The target was a phage protein from Gammaproteobacteria.

Target sequence: MSTAINDVIAERQRQHSVKGYSTQHDDTYVGNELAAAAISYIEPMEAENYWPADWHDGCFKPKDYRRNLVKAAALLLAEIERLDRAQGGDDA

Starting minibinder: PLLSPEEVLREIEEFLEEFEGEVLNYIGAASIQYQIRMRVEPYMSSEIREKFDEGLDEVYEELLKEISKNGGKISSEEAAEIFLKEYRKALAKV

The predicted pose of the binder on its target:
Amino acid sequence: MSTAINDVIAERQRQHSVKGYSTQHDDTYVGNELAAAAISYIEPMEAENYWPADWHDGCFKPKDYRRNLVKAAALLLAEIERLDRAQGGDDA
Amino acid sequence: PLLSPEEVLREIEEFLEEFEGEVLNYIGAASIQYQIRMRVEPYMSSEIREKFDEGLDEVYEELLKEISKNGGKISSEEAAEIFLKEYRKALAKV
């Protein structure tokens, strides 16, 4: 079983259950905030240009590059899931 | 080649000397912290990296505390004091 895939799944679950990154909360992100946060972790030196303005800044805690990529991948999964719900539902 | 804890701290100090006269928000300070990591990461042993990560956790906590106290801002000099204080403390445990 791939360690990378398992790490991303675990991080996605952690974000969903622990930090208030619920499905309902994610559905408020109509401005691509999840993707912008992912970009911030991929390239922390650009984070001032991408970290969502309405998010708590202290949630942004870049670590080593591999861990940052795991966090970014989990955020991108959350964005894809948001888009899937938006397409499959009668509301946004 | 790998550096000693003292040599890692010296690299951090030299890097931070280039950041004078700026006012940062938390995101900007976190970006500078990551630049520190990029500078020293190739030279850290596993043991030093572990202690660096412990210091990093304290850096983020202290940055948030100081920035909250200062209305969302921190000078580059104040941020550097936090970085050096926490990394010196953490790396002394190596």

All structures here came from modelling, and the effects on binding were computed from them rather than measured.

Trial 1 made Y26R, R37K, L56M and D57S in the starting binder, the first template. For this variant, binding was expected to be far weaker than the template's. Y26 had lain against target D57, G58 and F60, while the other replaced residues had met target K63, binder D57 through a salt bridge. The variant could not be placed reliably, so no single change could be blamed.

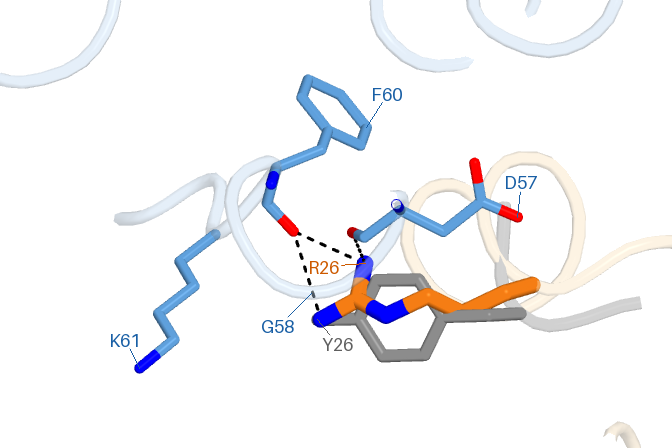
Y26R beside target D57, G58, F60 and K61, with the old side chain in gray, the new one in orange and target residues in blue. Dashes in these pictures mark polar contacts in a single prediction; a bond that most other predictions lack is treated as absent in the text.

In trial 2, with I27K, S31K, L64E and A90G in place, predicted binding stayed about level. K27 lost isoleucine's packing on target A47 and F60 but formed a salt bridge with target D57. K31 paired with target E48, E64 hydrogen-bonded to target H56, and G90 made no steady contact. The new charge pairs may have offset the lost packing. The template was kept.

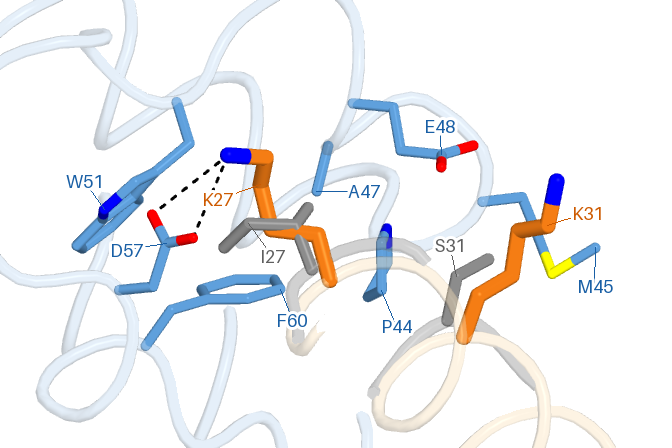
I27K and S31K near target M45, E48, W51 and D57.

Trial 3 combined Y34F, R37S, Y60M and L64E, and the variant's computed affinity decreased sharply. Binder Y34, R37 and L64 had touched target P44, K63/D64 and G58, respectively. Y60 had hydrogen-bonded to the backbone of target P62, which a methionine side chain could not mimic. No dependable complex emerged to show which loss mattered.

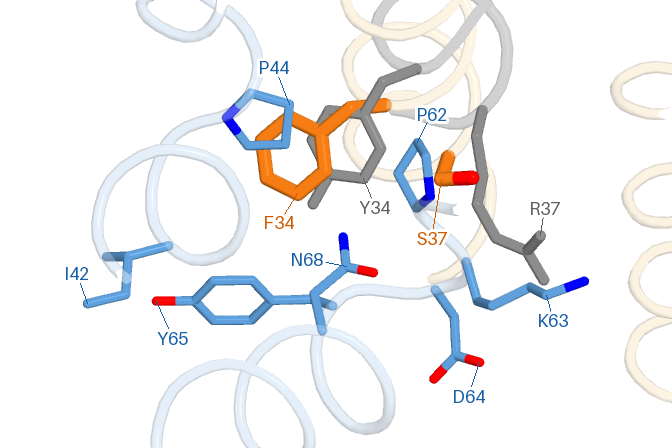
Y34F and R37S near target P44, K63, D64 and Y65.

In trial 4, R37N with L56I was predicted to be an affinity-reducing pair. I56 still rested on target K63. N37 hydrogen-bonded to that residue's backbone but gave up arginine's packing along target K63 and D64, suggesting that the shorter side chain covered this loop less well.

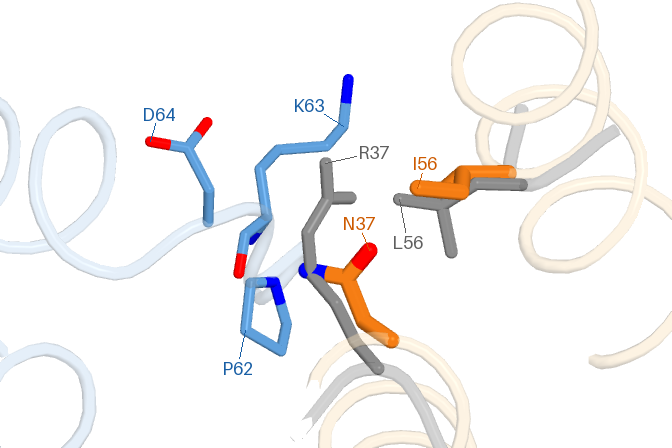
R37N and L56I beside target P62, K63 and D64.

Trial 5, I27W and R37K versus the template: weaker predicted binding. Both residues kept their partners, and W27 added a hydrogen bond to target D57. Binder N25 also reached target E48, but Y26 and A30 stopped packing on target F60, and binder D53 approached the like-charged target D64. The bulky indole may have shifted the binder's seating.

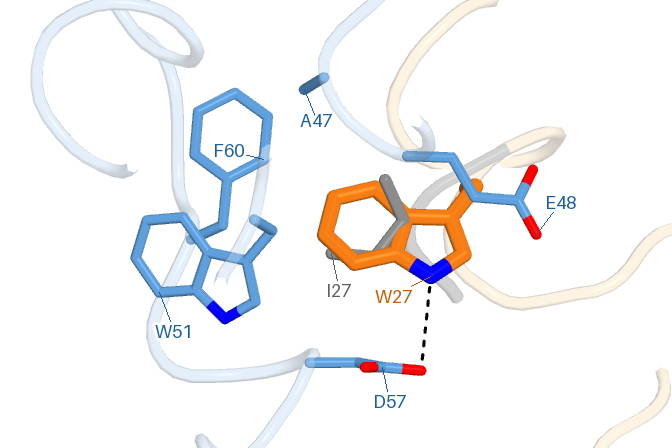
I27W among target A47, E48, W51, D57 and F60.

For the I27S and A30L variant of trial 6, binding was expected to be much weaker than the template's. I27 had filled a largely hydrophobic patch formed by target A47, E48, W51, D57 and F60, of which serine reached only E48. L30 kept alanine's partners, target F60 and P62. Uncovering the patch was a likely cost, though crowding by leucine could not be excluded.

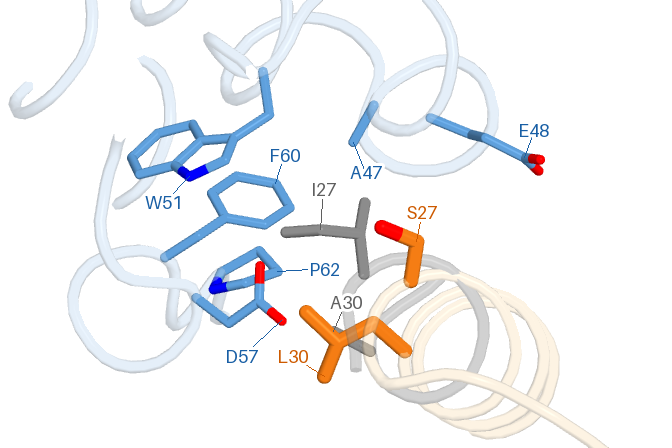
I27S and A30L near target E48, W51, F60 and P62.

In trial 7, with I27F and Y34F in place, modelled binding rose. F27 met the same patch as isoleucine, its ring perhaps fitting better beside the aromatic target W51 and F60. F34 kept target P44 and added Y65. Binder N25 gained a hydrogen bond to target E48 while Y26 and A30 lost packing on target F60, but those shifts had also accompanied trial 5. Both changes entered the template.

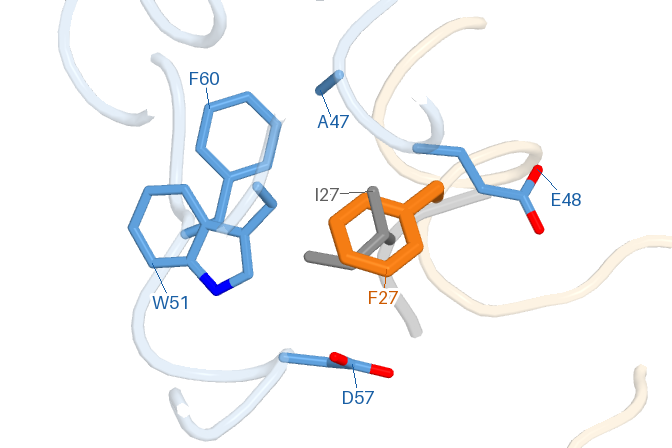
I27F among target A47, E48, W51, D57 and F60.

Trial 8 introduced S31I, F34Y, L56I and L64N, and predicted affinity increased. I31 offered target M45 a more hydrophobic partner, the restored Y34 lay against target P44, P62 and K63, and I56 stayed on that lysine. N64 added a hydrogen bond to the backbone of target G58. Binder A30 gained packing on target F60 and P62, although Y26 lost its bond to the F60 backbone. The changes could not be credited separately, and all passed into the new template.

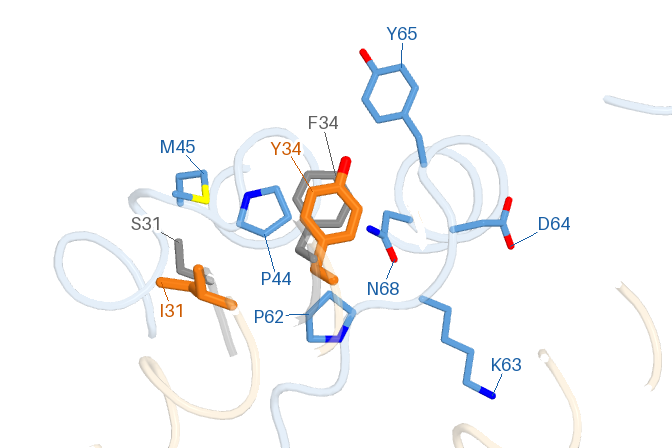
F34Y and S31I near target P44, M45, P62 and K63.

In trial 9, I56V with Y60W was computed to be strongly affinity-reducing. The shorter V56 no longer held contact with target K63. W60 still covered target K61 and P62, but the hydrogen bonds from binder Y60 and Q33 to the P62 backbone both disappeared, suggesting a looser hold on this loop.

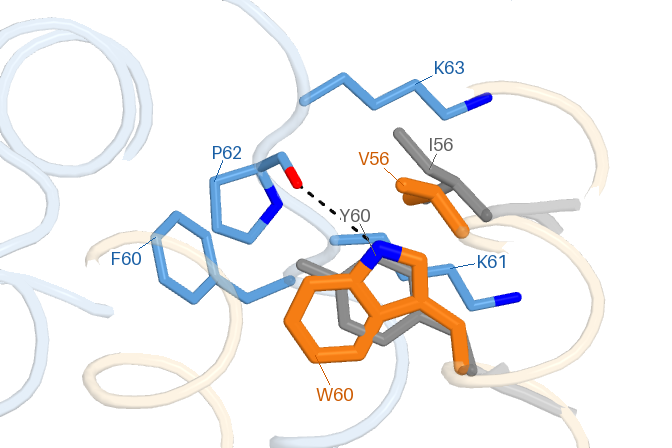
Y60W and I56V beside target F60, K61, P62 and K63.

Trial 10, F27R, Y34N, R37N and Y60E versus the template: far weaker in the prediction. Polar or charged groups replaced the rings that had covered the target's W51 patch, P44 and P62, and the arginine on target D64 was gone too. Lost packing was a plausible cause, but the binder's position was too uncertain to tell.

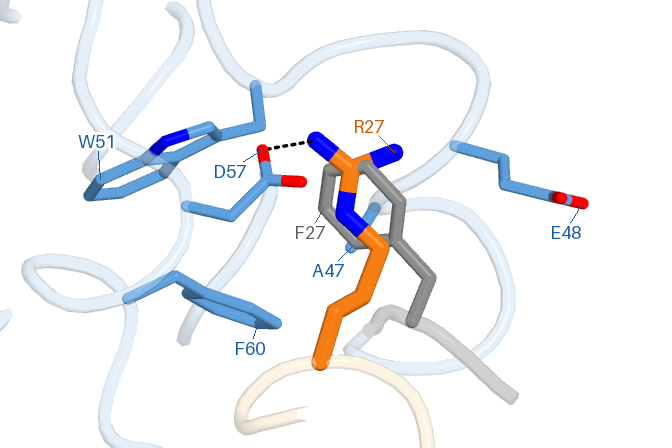
F27R with target A47, E48, W51, D57 and F60.

For trial 11's F27Y and Y60D variant, expected binding was far below the template's. Y27 added a hydroxyl to the ring that had faced target W51 and F60, while aspartate lacked tyrosine's reach toward target K61 and P62. Either could have hurt, and the model gave no trustworthy arrangement to inspect.

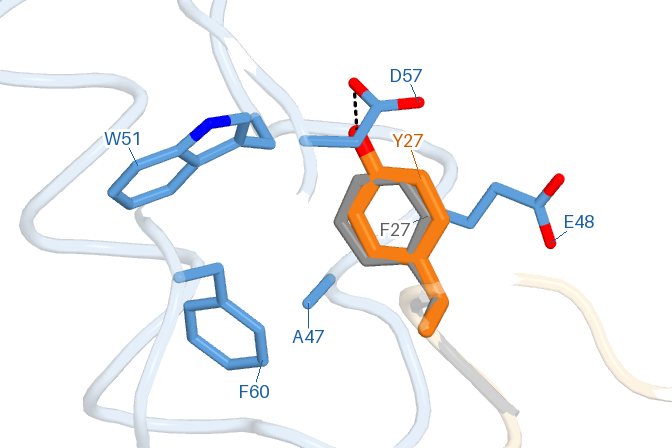
F27Y with target A47, E48, W51, D57 and F60.

In trial 12, with F27L, A30G, I31F and Y60H in place, predicted binding fell. L27 and H60 preserved their predecessors' contacts, and F31 added target P44. However, G30 left target F60 and only grazed P62, while binder Q35 came off target M45. Glycine may also have made the binder's second helix less stable.

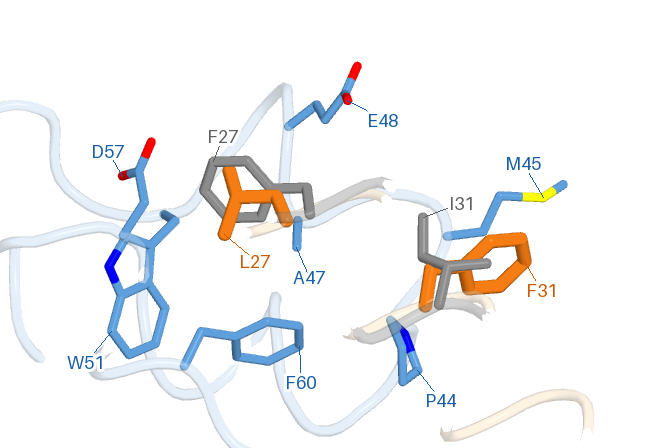
F27L and I31F near target P44, M45, W51 and F60.

Trial 13 paired Y26W with N64E, and computed affinity was roughly maintained. W26 left target H56 but kept packing on target D57 and G58, and it hydrogen-bonded to the target backbone at D57 and F60. E64 exchanged contact with target G58 for a hydrogen bond to H56. Gains and losses apparently balanced, and the template stood.

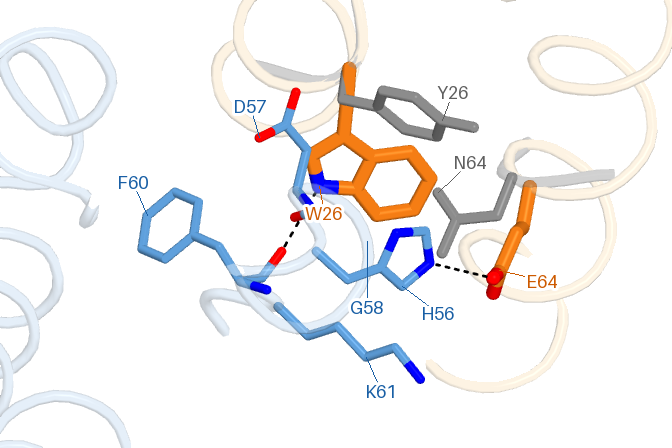
Y26W and N64E beside target H56, D57, G58 and F60.

In trial 14, the set F27T, I31S, Q35M and E61R was predicted to reduce affinity greatly. The small T27 no longer reached target W51 or D57, and S31 traded packing on target M45 for a bond to the P44 backbone. M35 stayed on target M45, and position 61 had no lasting contact before or after. Thinner hydrophobic cover probably contributed, along with lost hydrogen bonds from binder N25 and N64.

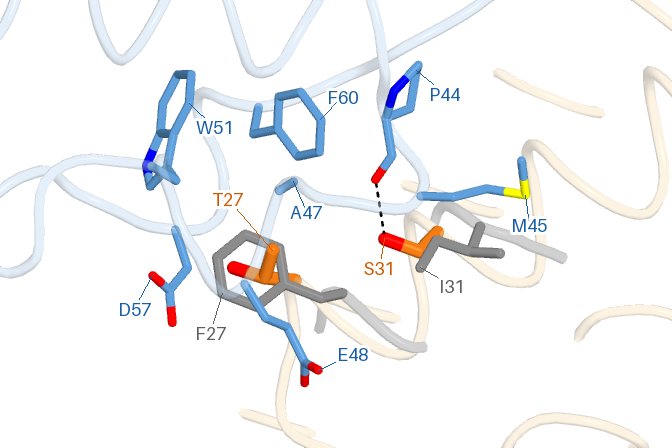
F27T and I31S near target P44, M45, A47 and W51.

Trial 15, Y26N, F27Y, Y60Q and N64E versus the template: much weaker modelled binding. The rings of binder Y26 and Y60 had lain along the target's H56–G58 stretch and K61–P62, respectively. Removing both may have undermined the interface, though no credible bound structure was available to confirm it.

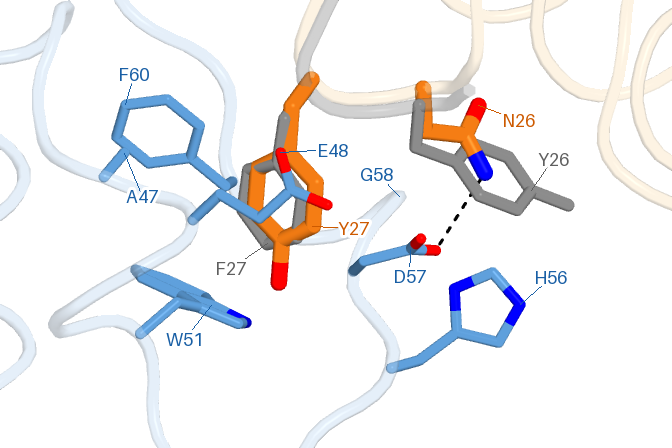
F27Y and Y26N with target W51, H56, D57, G58 and F60.

For trial 16's Y26A, Y34E, M38H and Y60I variant, binding was expected to be far weaker than the template's. Tyrosine packing on target P44, H56–G58 and K61–K63 was stripped away, and the methionine against target D64 was replaced. The new contacts could not be determined, leaving the loss of aromatic surface as an inference about the cause.

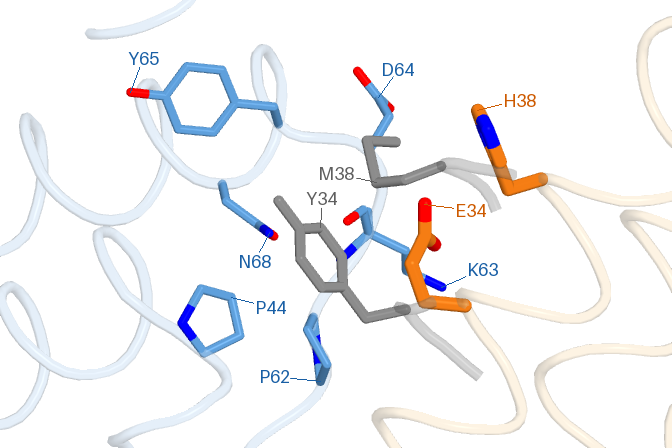
Y34E and M38H with target P44, P62, K63 and D64.

In trial 17, with R37E and Y60W in place, computed binding fell. E37 put a negative charge beside target D64, where repulsion was likely. As in trial 9, neither W60 nor Q33 hydrogen-bonded to target P62. The salt bridge from binder D57 to target K63 was also lost.

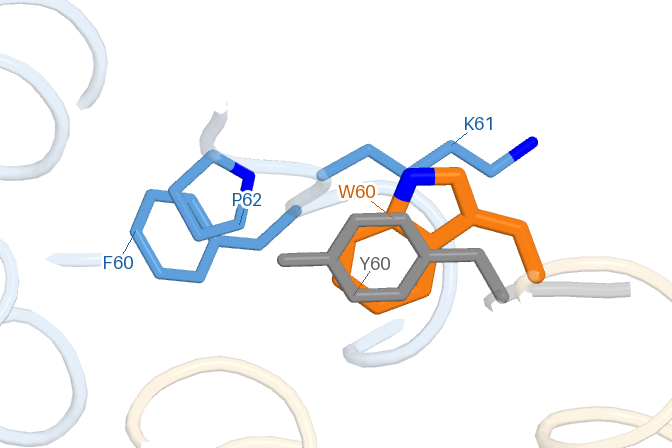
Y60W beside target F60, K61 and P62.

Trial 18 made I31R, D57W, Y60L and N64Q, and predicted affinity decreased. R31 stayed on target M45, while Q64 moved from target G58 to H56. W57 and L60 both packed on target K61, forfeiting the salt bridge to K63 and the contacts with P62. A new salt bridge from binder E61 to target K61 apparently did not compensate.

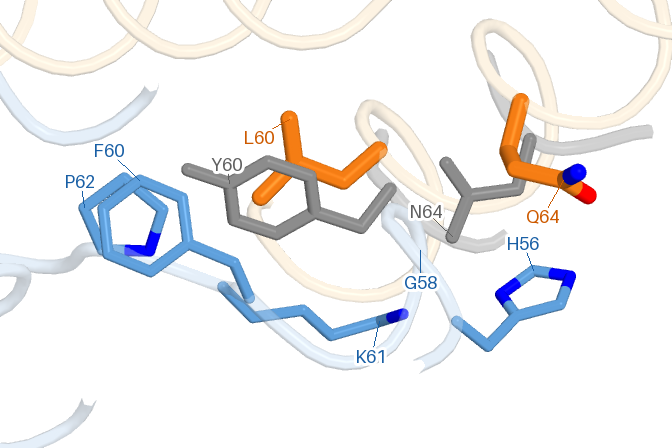
Y60L and N64Q near target H56, G58, K61 and P62.

In trial 19, F27W with Y60F was modelled as an affinity-reducing pair. Binder F60 retained packing on target K61 and P62 but had no hydroxyl for the backbone bond. W27 hydrogen-bonded to target D57, yet binder N25 lost target E48 and A30 lost target F60. The missing hydroxyl, the larger ring or both may have been responsible.

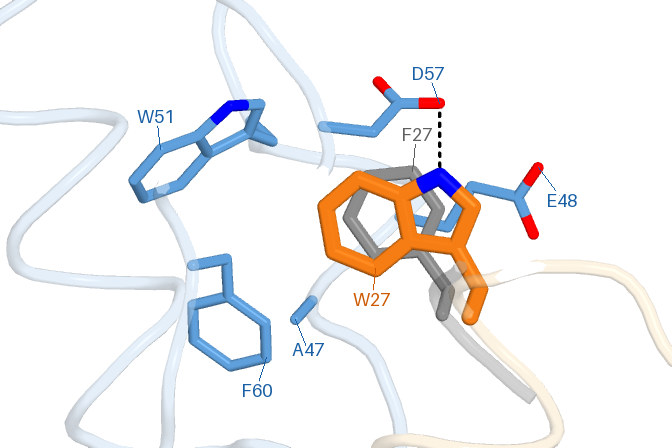
F27W among target A47, E48, W51, D57 and F60.

The best design came from trial 8. It differed from the start by I27F, S31I, L56I and L64N, and was predicted to bind far better, with a confidently modelled interface.

Final sequence: PLLSPEEVLREIEEFLEEFEGEVLNYFGAAIIQYQIRMRVEPYMSSEIREKFDEGIDEVYEELNKEISKNGGKISSEEAAEIFLKEYRKALAKV

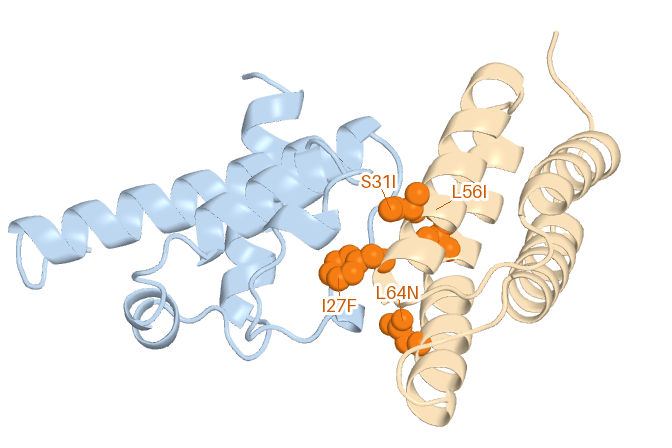
The whole final complex, with the target in pale blue, the binder in pale orange and side chains that differ from the start as orange spheres.

The predictions favored an interface carried by the binder's second and third helices, although changes always came in groups and individual preferences remained inferences. On the second helix, they favored phenylalanine at 27 against the target's W51 and F60 patch, and tyrosine or tryptophan at 26 along target D57 and G58. Alanine at 30, isoleucine at 31 against target M45, an aromatic ring at 34 over target P44 and arginine at 37 beside target D64 completed that face.

On the third helix, they favored tyrosine at 60, which combined packing with a hydrogen bond to the backbone of target P62. Every variant that replaced it had weaker predicted binding. The best design also held target K63 with isoleucine at 56 and aspartate at 57, and bonded to target G58 with asparagine at 64, where glutamate appeared tolerable in some combinations.

The predictions argued against small polar residues or tryptophan at binder position 27, although lysine was tolerated in a variant with new salt bridges. They also argued against losing the rings at 26 and 34, placing an acid at 37, or giving up binder D57 or Y60.